The target was a galectin-3-like protein from the European anchovy, Engraulis encrasicolus, possibly a single domain of it. Its site consisted of β-strands and adjoining loops bearing aromatic, aliphatic and polar side chains, and the binder was a nanobody.

Target sequence: MGQTINLTAMTPLTPDQTLEVSGIIPAKAKYITLGLGKNMNDLAFYMEVRFEKNELVFNTREDCNWGKEIVKANPFVEGGRFEVRVDYTEHNFVAIINGKETTIPNKKKIYKTEMVLLNCDLILQGFNVKPTH

Starting nanobody: QVQLQESGGGLVQAGGSLRLSCAASGNIRSILNMGWYRQAPGKEREFVASIYTDDSTNYADSVKGRFTISRDNAKNTVYLQMNSLKPEDTAVYYCAVALTMMVYGESDYDYWGQGTQVTVSS

All structures and binding outcomes were computed, and none was measured in the laboratory. Numbering runs sequentially along each chain, without an antibody scheme. Changed residues always belong to the binder, and the partners they touch to the target.

The first candidate combined Y52K and S56T in CDR2 with Y111E in CDR3. Tyr52 had lain against Met40 and hydrogen-bonded to Arg61, Ser56 had touched Asn41, and Tyr111 had hydrogen-bonded to Lys30. With these changes installed, the binder was predicted to be far inferior. No reliable pose emerged. Lysine may have been repelled by the target's Arg61, but no change was isolated.

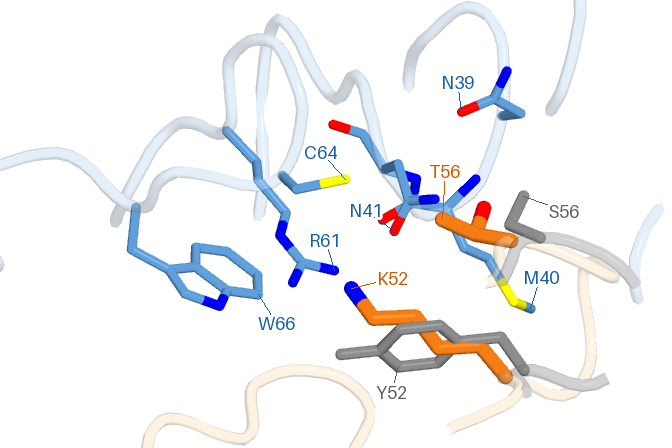
Y52K and S56T overlaid on the earlier pose near Met40, Asn41 and Arg61, with old side chains gray, new ones orange and target residues blue. Throughout, dashed lines are the polar contacts of just the one model drawn; some don't hold up in repeat predictions, and the text doesn't count them.

M101L altered a CDR3 methionine nestled among Met40, Tyr46, Trp66 and Leu117. Predicted affinity held steady, and the change was not kept. Leucine retained those partners and added a backbone hydrogen bond to Tyr46, suggesting that either side chain suited this hydrophobic patch.

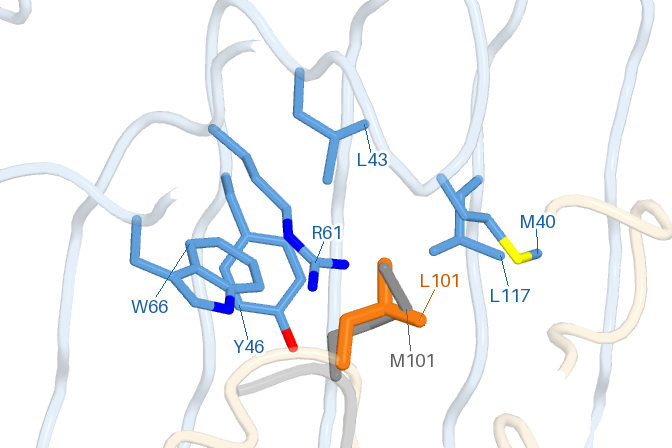
M101L among the target's Met40, Tyr46, Trp66 and Leu117.

R29S shortened a CDR1 arginine that only grazed Asn6. Between this candidate and the running best, the prediction favored neither, so arginine stayed. Serine merely brushed Asn6 and Asn119, as befitted a peripheral position.

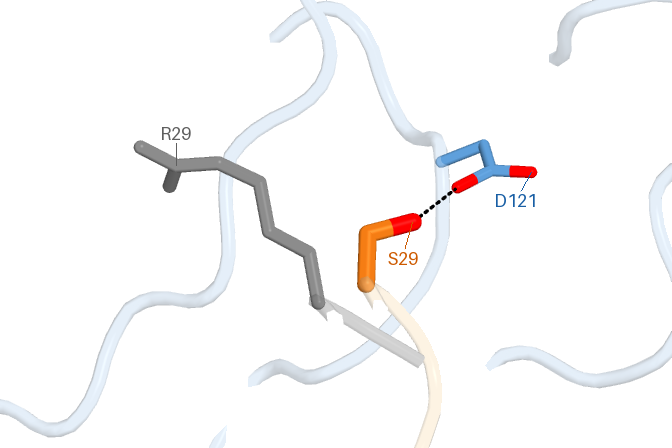
R29S near the target's Asp121.

S30N, M101L and M102A came together. Ser30 in CDR1 had skimmed Cys120 and Asp121, Met101 occupied the hydrophobic patch, and Met102 had contacted Tyr46, Glu48, Val57, Asn59 and Trp66. So modified, the binder was predicted to be superior and became the running best. Asn30 hydrogen-bonded to Asp121 and, through backbone, to Asn119. Leu101 exchanged Leu117 for Leu43, while Ala102 stayed against Tyr46 and Trp66. Since M101L alone had been neutral, the gain probably involved the new polar contacts, the smaller residue 102, or both.

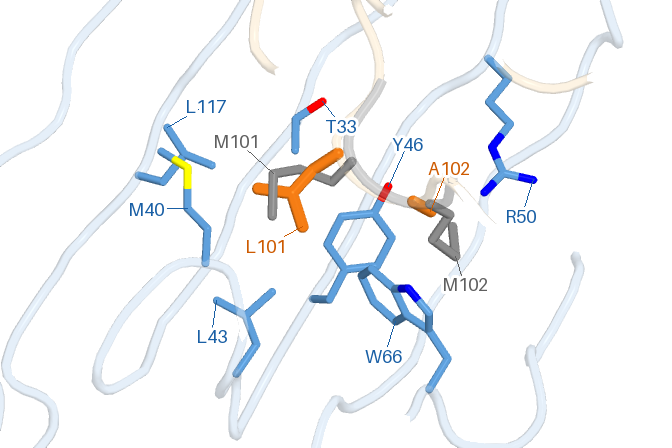
M101L and M102A beside the target's Leu43, Tyr46 and Trp66.

T100N replaced a CDR3 threonine that rested on Tyr31 and hydrogen-bonded to Glu48. Computed affinity fell. Asparagine kept both contacts and added a hydrogen bond to Tyr46, but the binder's Leu99 and Asp110 lost Tyr31, and its Asn30 lost the backbone bond to Asn119. The amide may have gained its new partner by displacing the surrounding loops.

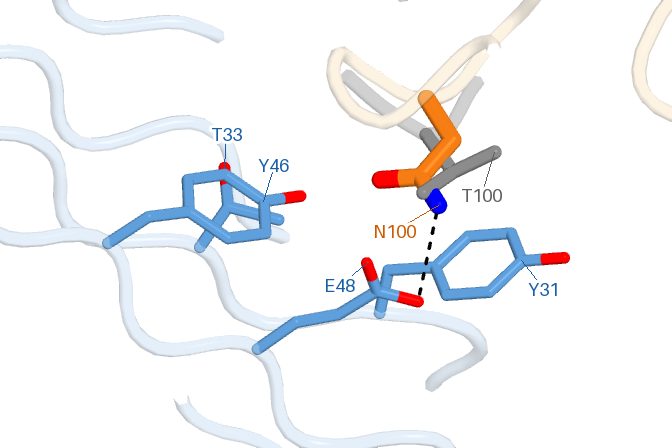
T100N with the target's Tyr31, Tyr46 and Glu48.

L99F changed the adjacent leucine, which also leaned on Tyr31. Of the two designs, the better predicted binder was the candidate, which became the running best. Phenylalanine kept that partner, although the binder's Asp110 lost its hydrogen bond there. An aromatic ring plausibly offered the tyrosine a broader packing surface.

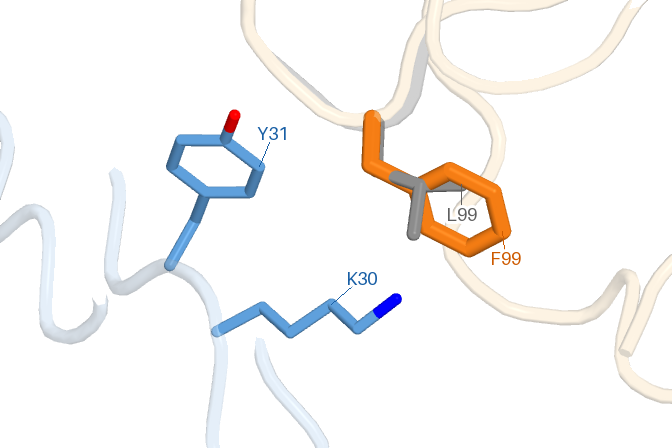
L99F beside the target's Lys30 and Tyr31.

N30Y and L32Q both lay in CDR1, where Asn30 had bonded to Asn119 and Leu32 had contacted Leu117 and Asn119. With this pair installed, the binder was expected to be much weaker. It found no dependable pose, leaving bulk at 30 and polarity at 32 as possible causes.

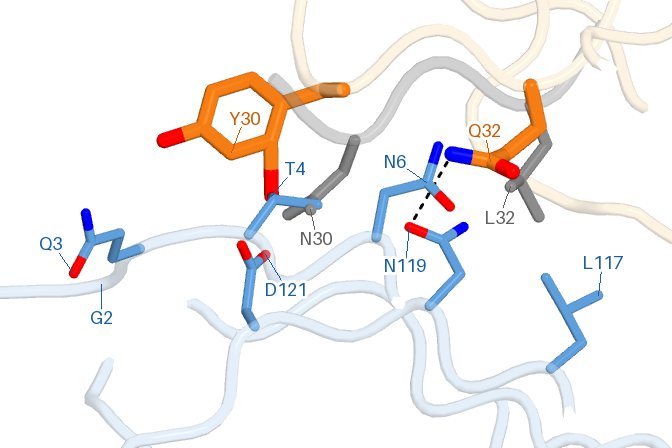
N30Y and L32Q near the target's Leu117, Asn119 and Asp121.

R29L and N30R replaced the arginine at the fringe of Thr4 and Asn6 and the asparagine held against Asn119. Predicted affinity dropped sharply. Leu29 remained marginal, while Arg30 reached Thr4 and formed a salt bridge with Asp121 but lost Asn119. Position 29 had tolerated serine, making Arg30 the likelier culprit despite its complementary charge.

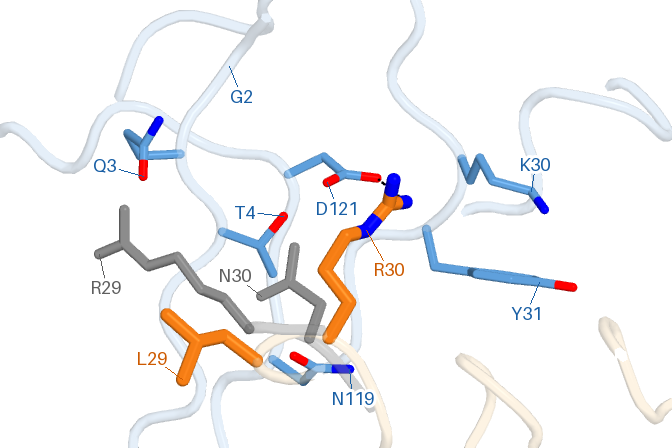
R29L and N30R near the target's Thr4, Asn119 and Asp121.

N33V changed a CDR1 residue with no persistent target contact. Neither the candidate nor the running best was predicted to bind better, and the change was set aside. Valine likewise found no partner, and small gains at the binder's Tyr52 may have offset losses at its Leu101 and Ala102.

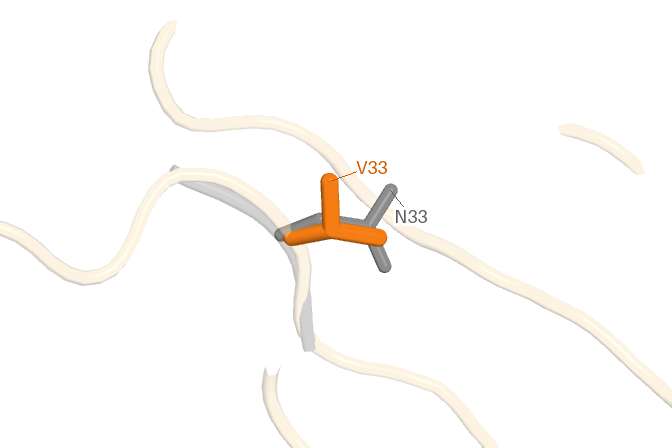
N33V, with no target residue close enough to be drawn.

N30R and A102L enlarged the asparagine at Asn119 and the alanine against Tyr46 and Trp66. With both installed, the binder was computed to be far inferior. Arg30 again paired with Asp121 and lost Asn119, while Leu102 extended to Glu48 and Val57. The recurrence strengthened the suspicion of arginine, though leucine's bulk could also have contributed.

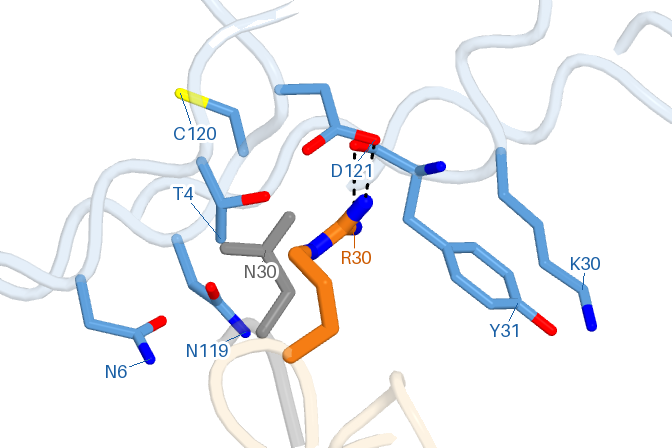
N30R near the target's Thr4, Asn119, Cys120 and Asp121.

L32I rearranged the side chain lying against Leu117 and Asn119. Modelled affinity was essentially unchanged, so leucine remained. Isoleucine preserved both contacts and added Met40, suggesting that an aliphatic group of this size fitted with either branching.

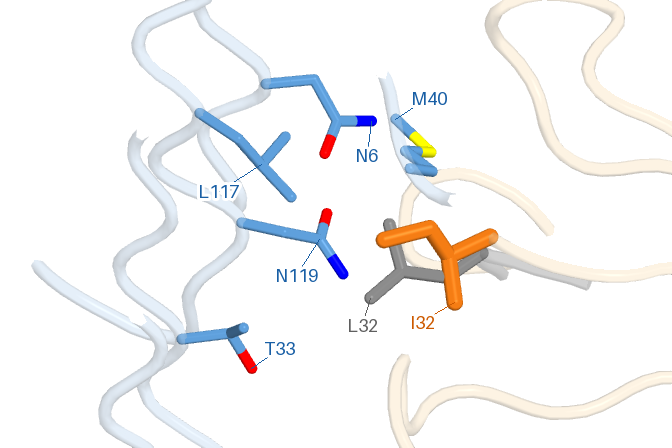
L32I among the target's Met40, Leu117 and Asn119.

N33V was next paired with Y52H. Asn33 had no steady partner, whereas Tyr52 touched Met40 and hydrogen-bonded to Arg61. The prediction preferred this candidate, and it became the running best. Val33 remained out of contact, and His52 reproduced the tyrosine's interactions. Because N33V alone had been neutral, histidine probably supplied the gain, perhaps aided by valine, though the contacts did not reveal why.

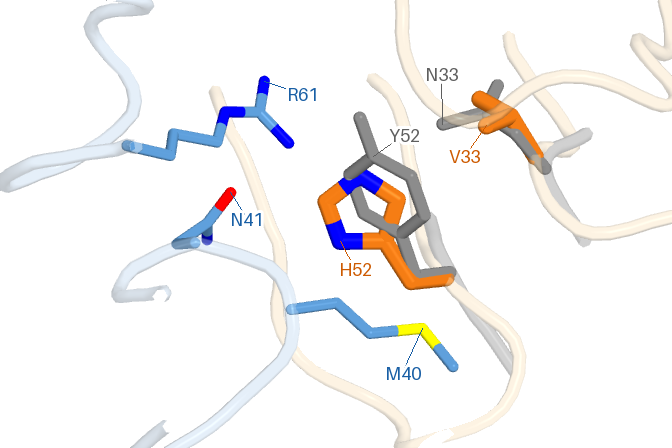
Y52H and N33V, with the target's Met40, Asn41 and Arg61.

L32F, N58D and F99P spanned all three CDRs. Leu32 now touched Thr33 and Asn119, Asn58 met Cys64, and Phe99 lay on Tyr31. With these installed, the binder was predicted to be much poorer. No credible pose formed. Proline removed the ring facing the target's Tyr31 and may have distorted CDR3, but the other changes could not be excluded.

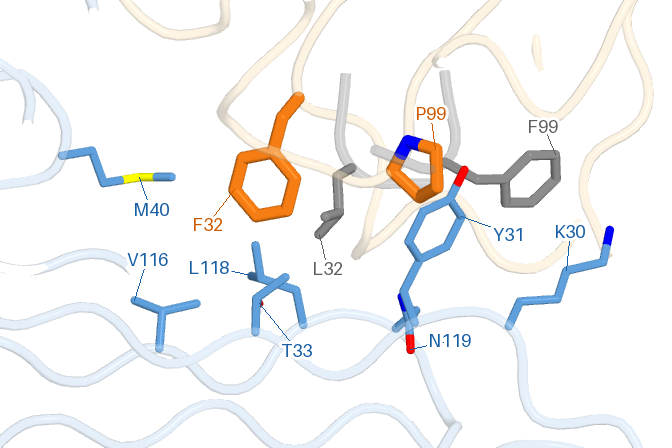
L32F and F99P near the target's Tyr31, Thr33 and Asn119.

S56N enlarged a CDR2 serine that now sat against Asn39. Expected affinity declined. Asparagine hydrogen-bonded to Asn41, but the binder's Thr57 lost its backbone bond to that residue, and its Asn58 left Cys64. The new bond apparently made a poor substitute.

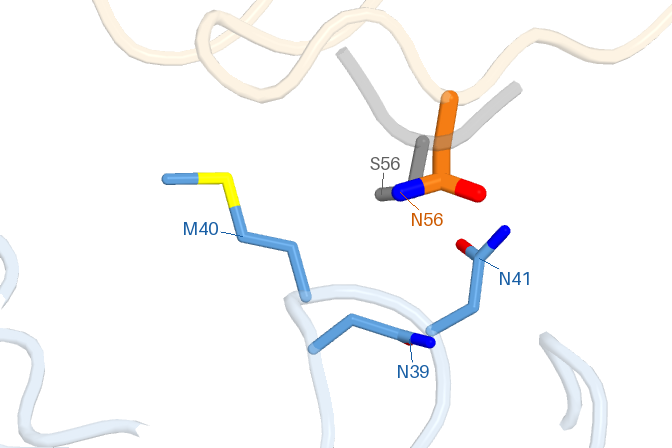
S56N beside the target's Asn39, Met40 and Asn41.

S56A removed the hydroxyl from the same serine at Asn39. Of the two designs, the running best was by far the better predicted binder. Alanine scarcely reached Asn41, and the binder's Thr57 again lost its backbone bond. With both larger and smaller replacements disfavored, serine seemed to hold this stretch of CDR2 in position.

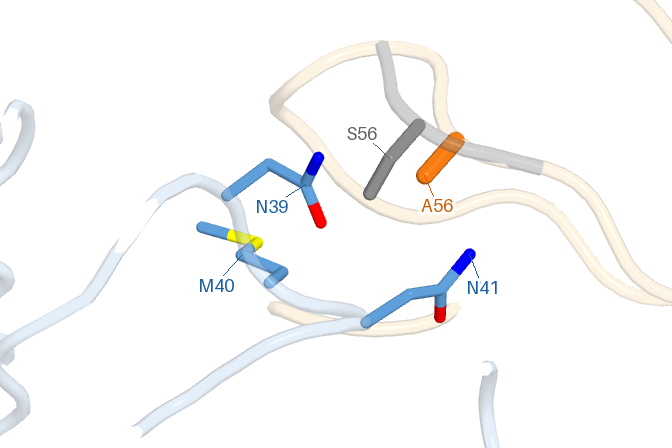
S56A beside the target's Asn39, Met40 and Asn41.

L32Y and L101V replaced the leucine on Thr33 and Asn119 and the leucine among Met40, Tyr46 and Trp66. With these installed, the binder was predicted to be markedly inferior. Val101 kept its partners and added Leu117, and Tyr32 contacted Asn6, Leu117 and Asn119, but the binder's Asn30 lost its bonds to Asn119 and Asp121. The ring may have crowded CDR1, although valine was never tested alone.

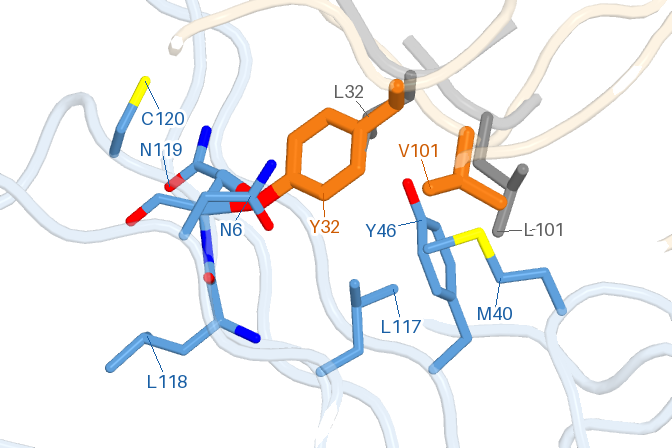
L32Y and L101V near the target's Asn6, Tyr46, Leu117 and Asn119.

The best design overall carried S30N, N33V, Y52H, L99F, M101L and M102A. It was predicted to bind far better than the starting nanobody, with a confidently modelled interface.

Final nanobody: QVQLQESGGGLVQAGGSLRLSCAASGNIRNILVMGWYRQAPGKEREFVASIHTDDSTNYADSVKGRFTISRDNAKNTVYLQMNSLKPEDTAVYYCAVAFTLAVYGESDYDYWGQGTQVTVSS

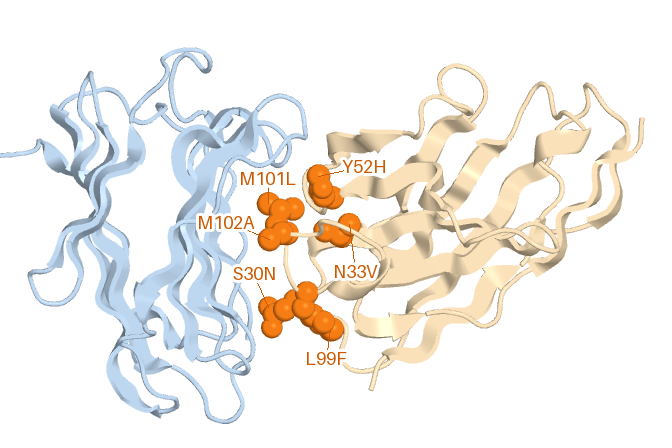
The final complex, with the target pale blue, the binder pale orange and side chains differing from the start as orange spheres.

Against this target, the predictions favored a CDR3 with phenylalanine at 99 on Tyr31, threonine at 100 bonded to Glu48, and leucine or methionine at 101 among Met40, Tyr46 and Trp66. Alanine sufficed at 102, and the binder's untested Tyr104 engaged Asn59, Trp66 and Glu69. In CDR1 they favored asparagine at 30, facing Asn119 and Asp121, and leucine or isoleucine at 32, while 29 and 33 appeared permissive. In CDR2 they favored histidine at 52 against Met40 and Arg61, and serine at 56, with the binder's Asp54 and Thr57 bonded to Met40 and Asn41.

The predictions disfavored asparagine at 100 and asparagine or alanine at 56. Large residues at 30, aromatic or polar ones at 32, lysine at 52 and proline at 99 were also suspect, though seen only in combinations. A new hydrogen bond or salt bridge did not pay in the predictions when it came at the cost of the backbone bonds to the target's Asn41 or Asn119.